User: The target is a YugN-like family protein from Paenibacillus.

Target sequence: MIIDDSGLKGLQAELADLDESSEKLGFVRWQWEYYRATYDLKIEDQPNREDYFLRINTRAVEGKLENPSAVLAVEDVYIGRASFPHGLDYESPIPDAILKSAKQKLAALKQLLA

Starting antibody Fv, numbered sequentially along each chain: VH: QVQLLESGAVLARPGTSVKISCKASGFTFLLYWIHWVKQRPGQGLEWIGGNNAGRGETMYDPKFQGRVTITADTSTSTVFMELSSLRSEDTAVYYCARMGARRDNYWGQGTLVTVSS VL: DIQMTQSPSSLSASVGDRVTITCKASQDIDKFLSWYQQKPEKAPKSLIYYADDLEDGVPSRFSGSGSGTDYTLTISSLQPEDFATYYCLQTVSFPFTFGGGTKVEIK

Structure prediction before any mutation:
Amino acid sequence: MIIDDSGLKGLQAELADLDESSEKLGFVRWQWEYYRATYDLKIEDQPNREDYFLRINTRAVEGKLENPSAVLAVEDVYIGRASFPHGLDYESPIPDAILKSAKQKLAALKQLLA
Amino acid sequence: QVQLLESGAVLARPGTSVKISCKASGFTFLLYWIHWVKQRPGQGLEWIGGNNAGRGETMYDPKFQGRVTITADTSTSTVFMELSSLRSEDTAVYYCARMGARRDNYWGQGTLVTVSS
Amino acid sequence: DIQMTQSPSSLSASVGDRVTITCKASQDIDKFLSWYQQKPEKAPKSLIYYADDLEDGVPSRFSGSGSGTDYTLTISSLQPEDFATYYCLQTVSFPFTFGGGTKVEIK
């Protein structure tokens, strides 16, 4: 599921600032190349024994991701159900409580960068 | 090195307007909010508003909305604050700042605005 | 609007004393709190961001703590250069609001 109303799409920040701010909110950065990274937050639905991942996709618009002063731009924001053994299930419905929690974290990240 | 350099002190009459500036250097201007803070003589700090020139976003404290206009010139990396319909209680030092709950807060040196008849 | 209640409004202490300043928010601010030091006729200087993170170059005798609505700035061993006015600031939501300030005087 794409979260179209995240308020983050197009936001630009230095890698060091985005790393520090997202880490305070529980995100973990994943990087597989010099110019793209995702910031992933696990959201547990303990009553239903399901895990969801909130994923913020980014790309470098200045510099490379080995450089703390590289500038990242936020692209699309996704949420999906954790699907063992592979990836995220973007097709399954997201419970309203989980989606609310995700949007609260996105709003907090935006405000922390304000 | 990060600097926020404000324009010089202003003496103004009640009912007029003043526009003061804050020139940023040493950082990427478009990535950061620049905020304005008022401090009356012997008093505390009061947030007026802020601007993010890169996103085209501006916010004001409701107490100042209608009398304050915050703008930016991206070609000179400068934020402006214009305060209209000046009153004696507008006599204060006005700071521009990068401020917030993240690292690397920086403040300008302050601009004294004196409103007297 | 979120009101910030800072206490005490002033205090006197001796060099070497432990000094504690508190800010209470009218609602949960989720650690979106900063501490600033201001000396007479100078711009404020940032000490602590995100409730408990120390800005670069700030002496380690300064520390912050708290969560929710209750936040504390501590100076573990007061030095002569620490007498100043201290302000907290919440940035969880607009409008941003400062505490009323605490003037620290050295005996």

All structures and outcomes here are computational predictions, untested by experiment.

What does heavy-chain Leu31Phe, in CDR-H1, do in the first round?

Expert: Predicted affinity decreases sharply. Leu31 rests against target Gln12 and Val71, whereas the phenylalanine variant cannot be placed reliably. The ring may be too bulky for this strand surface. The starting design remains the parent.

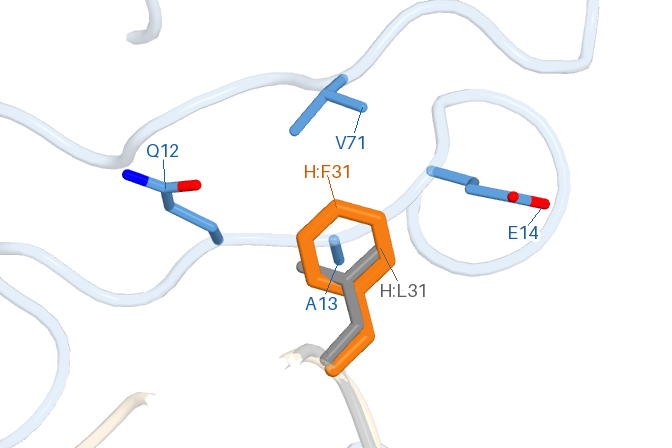
Heavy-chain Leu31Phe beside target Gln12, Ala13, Glu14 and Val71, with the old side chain gray, the new one orange and target residues blue. In every panel, a dashed line is a polar contact in that particular model; the text follows the consensus of the predictions, so the two can differ.

User: What about heavy-chain Glu57Trp with light-chain Phe32Leu?

Expert: The pair ranks lower and is dropped. Trp57 gives up a salt bridge to target Lys110, and nearby heavy-chain Arg55 loses its contacts with target Gly7 and Leu11. Leu32 keeps phenylalanine's partners, target Ala108, Gln111 and Leu112. This round cannot separate the two changes.

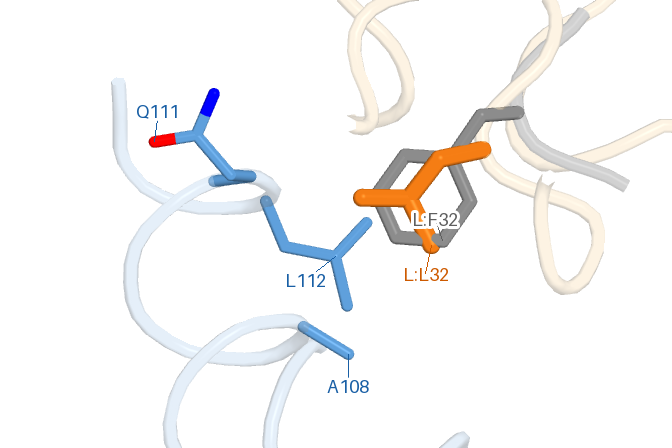
Light-chain Phe32Leu with target Ala108, Gln111 and Leu112.

User: And light-chain Tyr49Phe, in the framework?

Expert: It ranks level with the parent, which stays. Removing the hydroxyl costs a hydrogen bond to target Glu20, but the ring still lies against that residue and also reaches target Lys24.

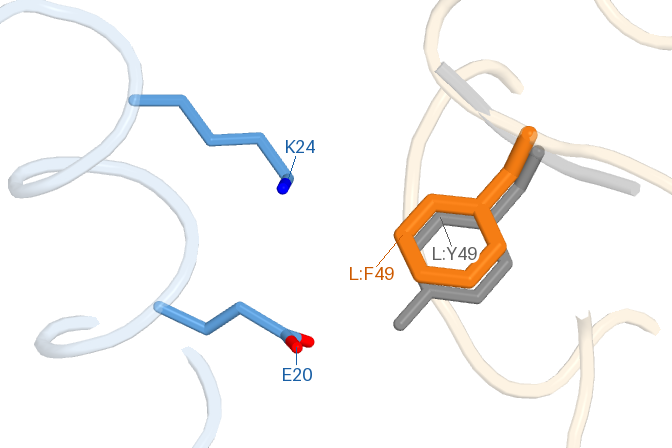
Light-chain Tyr49Phe with target Glu20 and Lys24.

User: How does light-chain Phe94Tyr, in CDR-L3, fare?

Expert: It is predicted to impair binding and is discarded. Phe94 grazes target Gln111 and Ala114, while tyrosine makes no consistent contact. Heavy-chain Arg55 and Glu57 also lose their bonds to target Gly7 and Lys110, so the hydroxyl may shift the fit.

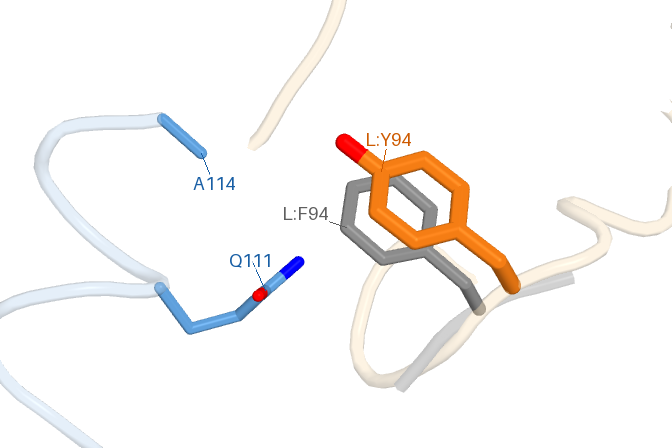
Light-chain Phe94Tyr with target Gln111 and Ala114.

User: What happens with heavy-chain Thr28Arg, in CDR-H1?

Expert: Predicted affinity increases, making this the new parent. Threonine hardly reaches target Glu14. Arginine forms salt bridges with target Glu14 and Glu62, hydrogen-bonds to the Ser69 backbone and leans on Val71. Its length and positive charge appear to suit this acidic patch.

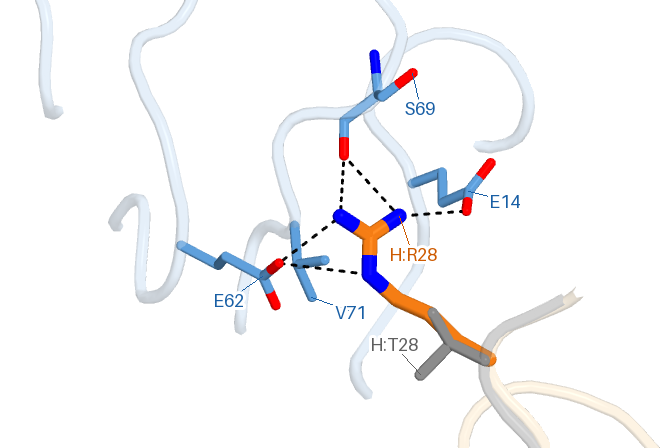
Heavy-chain Thr28Arg with target Glu14, Glu62, Ser69 and Val71.

User: How about light-chain Val92Leu, in CDR-L3?

Expert: Predicted affinity holds steady, so valine stays. Valine skims target Gln111, and leucine hydrogen-bonds to it only through the backbone, suggesting the larger side chain adds little.

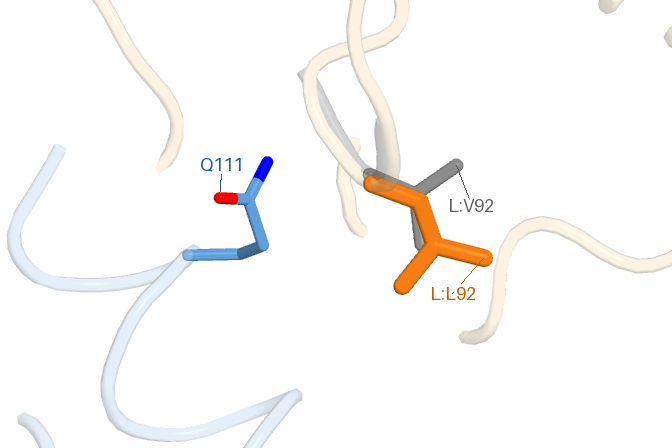
Light-chain Val92Leu with target Gln111.

User: And light-chain Phe32Leu alone, in CDR-L1?

Expert: It is predicted to improve binding and joins the parent. Leucine keeps target Gln111 and Leu112 but releases Ala108, while light-chain Tyr50 gains a hydrogen bond to the backbone of target Lys24. A smaller side chain may let the light chain settle better against these helices. That points to Glu57Trp as the earlier pair's problem, although the parent now differs.

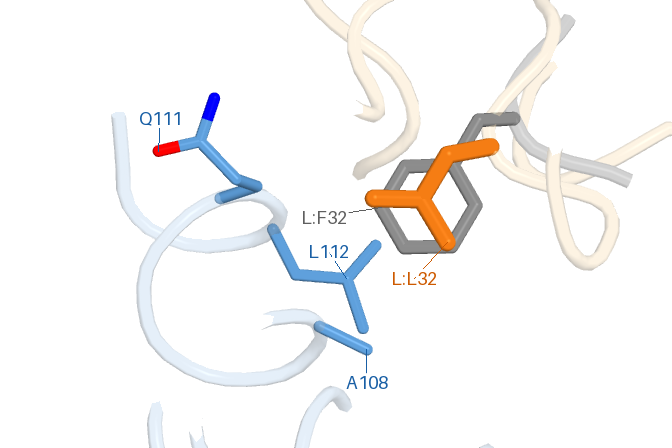
Light-chain Phe32Leu with target Ala108, Gln111 and Leu112.

User: What does light-chain Phe94His do?

Expert: It ranks lower, and phenylalanine remains. Histidine still brushes target Gln111 but no longer Ala114, while heavy-chain Arg102 gains a hydrogen bond to the backbone of target Leu113. These small shifts do not clearly explain the decline.

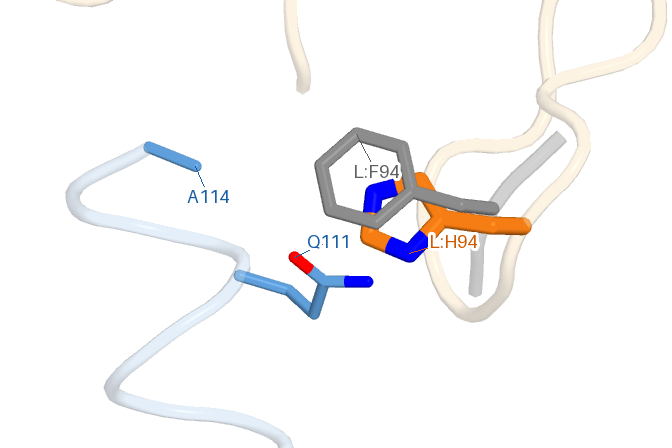
Light-chain Phe94His with target Gln111 and Ala114.

User: What about light-chain Asp53Arg together with light-chain Ser93Lys?

Expert: They are predicted to impair binding severely, and neither is kept. Asp53, in CDR-L2, forms a salt bridge with target Lys24; arginine brings a like charge and finds no lasting partner. Lys93, like serine, only skims target Gln111. The charge reversal is the likelier cause, but it is not isolated.

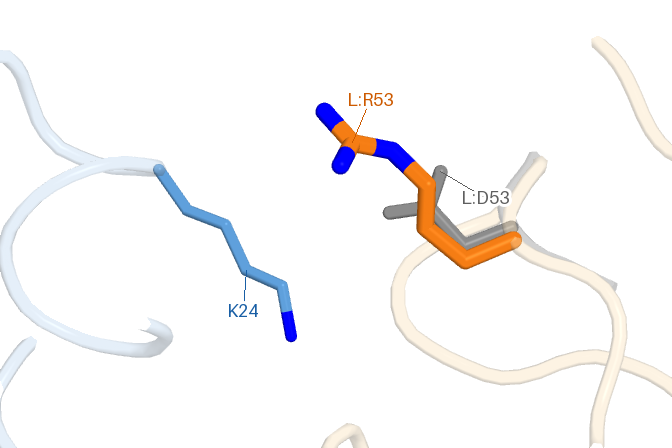
Light-chain Asp53Arg with target Lys24.

User: And light-chain Tyr50Ala, in CDR-L2?

Expert: It ranks far lower and is rejected. Tyrosine spans target Lys24 and Leu112, whereas alanine reaches only Lys24. New salt bridges from light-chain Asp30 and Asp52 to target Lys105 and Lys24 do not compensate, suggesting that the ring's coverage of both helices matters.

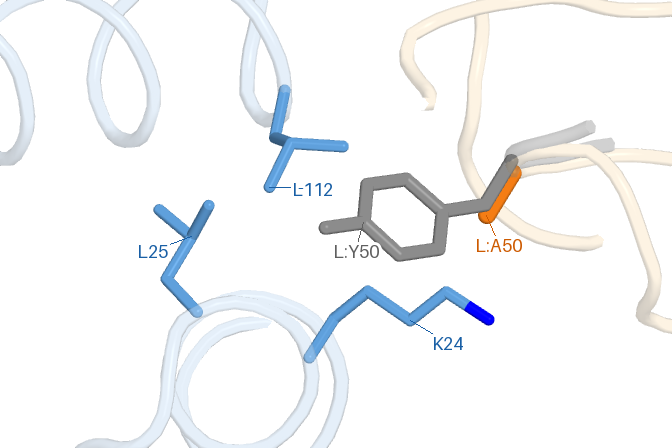
Light-chain Tyr50Ala with target Lys24, Leu25 and Leu112.

User: How does heavy-chain Tyr32Phe, in CDR-H1, compare?

Expert: Predicted affinity is about the same, so tyrosine stays. Its hydrogen bond to target Asp17 becomes a glancing contact, and so seems dispensable.

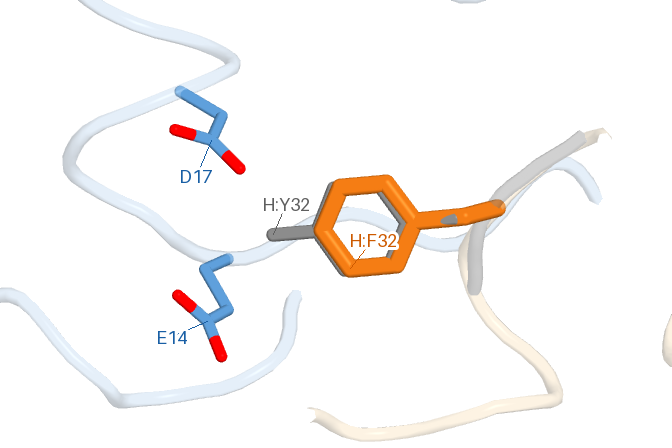
Heavy-chain Tyr32Phe with target Glu14 and Asp17.

User: What about light-chain Asp30Asn, in CDR-L1?

Expert: It ranks alongside the parent and is not adopted. Both side chains sit at the fringe of target Leu25 and Ala108, where the charge apparently matters little.

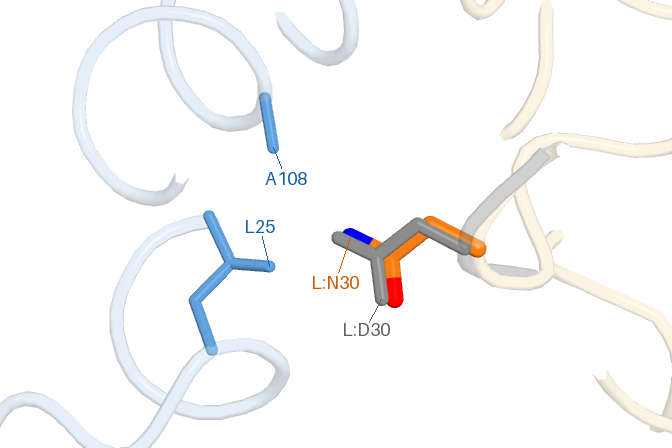
Light-chain Asp30Asn with target Leu25 and Ala108.

User: And heavy-chain Arg103Lys, in CDR-H3?

Expert: Binding is predicted to stay much the same, and arginine remains. Lysine still lies against target Glu20 but loses the salt bridge. A new hydrogen bond from heavy-chain His35 to the backbone of target Ala114 may offset that.

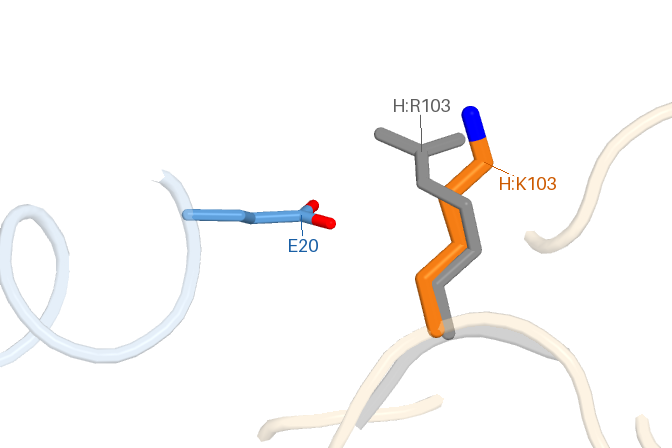
Heavy-chain Arg103Lys with target Glu20.

User: What comes of light-chain Asp30Glu with light-chain Phe96Trp?

Expert: The pair ranks higher and becomes the parent. Glu30 stays peripheral, near target Gln104 and Ala108. In CDR-L3, Phe96 only grazes target Gln111 and Ala114, but tryptophan hydrogen-bonds to the first and presses on the second. Light-chain Thr91 loses its backbone bond to Gln111, and heavy-chain Glu57 regains its bridge to target Lys110. The larger ring with its NH donor plausibly drives the gain, though neither change is tested alone.

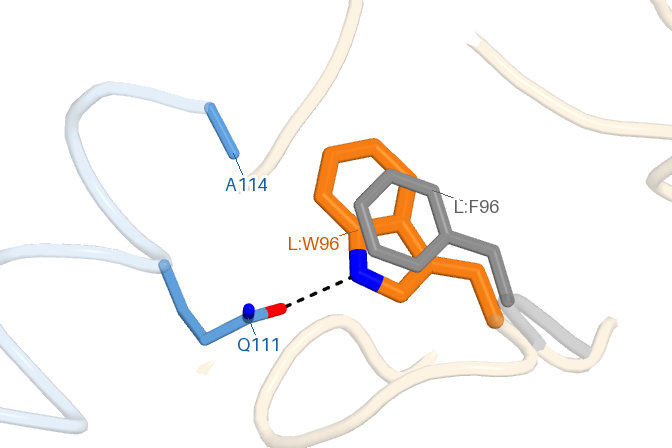
Light-chain Phe96Trp with target Gln111 and Ala114.

User: How about light-chain Ser93Arg with light-chain Phe94Tyr?

Expert: Predicted affinity barely moves, so the parent stands. Position 93 still skims target Gln111, and either ring at 94 now rests on it. Light-chain Thr91 replaces Trp96 in bonding to Gln111, and heavy-chain Glu57 loses its salt bridge. Tyrosine's earlier penalty evidently depends on its surroundings.

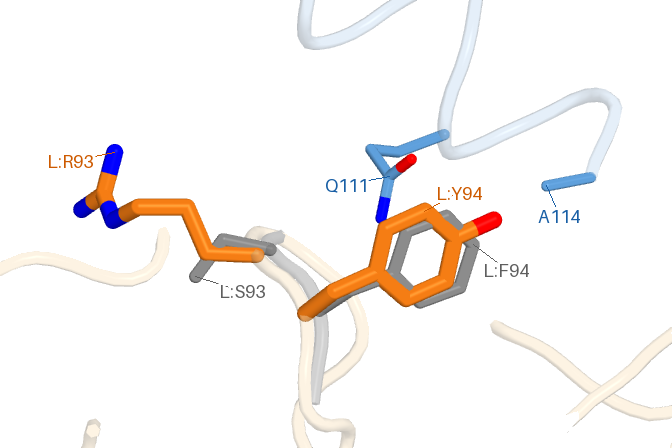
Light-chain Phe94Tyr and Ser93Arg with target Gln111 and Ala114.

User: And light-chain Ser93Arg alone?

Expert: It ranks about the same and is not kept. Arginine, like serine, hardly meets target Gln111. Tolerance of a positive charge here adds to the suspicion that Asp53Arg causes the earlier steep drop.

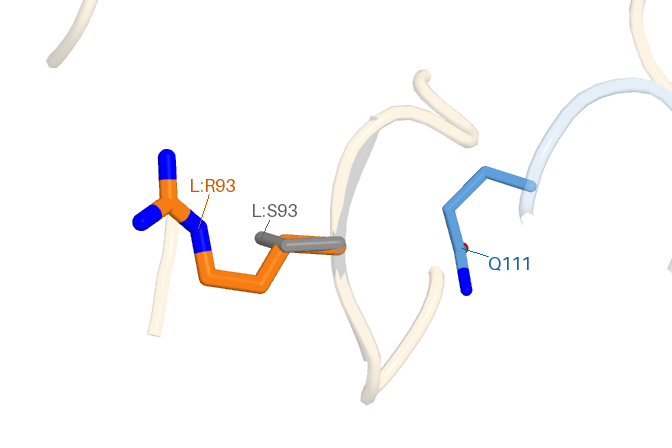
Light-chain Ser93Arg with target Gln111.

User: What does light-chain Val92Pro do?

Expert: Predicted affinity is essentially unchanged, so valine stays. Proline likewise only brushes target Gln111. Light-chain Thr91 again takes over Trp96's hydrogen bond, light-chain Leu32 reaches target Ala108, and heavy-chain Glu57 loses its salt bridge, all without evident net effect.

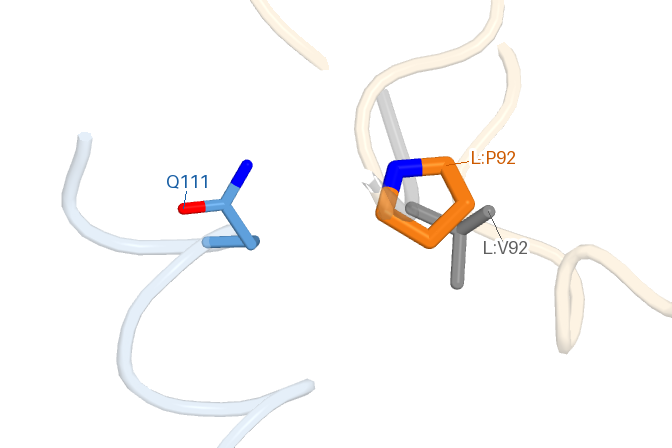
Light-chain Val92Pro with target Gln111.

User: Which design is best overall?

Expert: The one carrying heavy-chain Thr28Arg and light-chain Asp30Glu, Phe32Leu and Phe96Trp. It ranks far higher than the start, and its interface is predicted with confidence.

Final sequence: VH: QVQLLESGAVLARPGTSVKISCKASGFRFLLYWIHWVKQRPGQGLEWIGGNNAGRGETMYDPKFQGRVTITADTSTSTVFMELSSLRSEDTAVYYCARMGARRDNYWGQGTLVTVSS VL: DIQMTQSPSSLSASVGDRVTITCKASQDIEKLLSWYQQKPEKAPKSLIYYADDLEDGVPSRFSGSGSGTDYTLTISSLQPEDFATYYCLQTVSFPWTFGGGTKVEIK

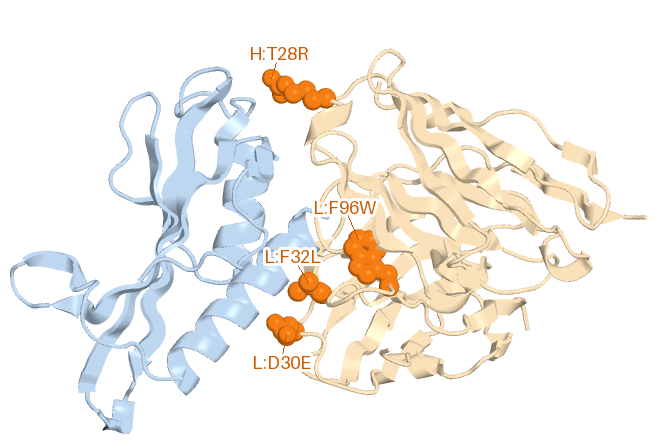
The final complex, with the target pale blue, the binder pale orange and side chains that differ from the start as orange spheres.

User: What does this target want from a binder?

Expert: The predictions favor a long, positive side chain at heavy-chain 28 for target Glu14 and Glu62, with leucine at heavy-chain 31 against target Gln12 and Val71. On the helices, they favor light-chain Tyr50 spanning target Lys24 and Leu112, leucine at light-chain 32 against target Gln111 and Leu112, and probably an acid at light-chain 53 for target Lys24. Tryptophan at light-chain 96 appears to suit target Gln111 and Ala114, with phenylalanine the safest choice at 94.

Heavy-chain Trp33, Arg55 and Arg102 also contact the target but are never varied. Light-chain 30, 92 and 93 look permissive, and the hydroxyls of heavy-chain Tyr32 and light-chain Tyr49 each seem optional.

The predictions argue against phenylalanine at heavy-chain 31, alanine at light-chain 50 and histidine at light-chain 94. With less certainty, since each appears only in a pair, they also disfavor arginine at light-chain 53 and tryptophan at heavy-chain 57.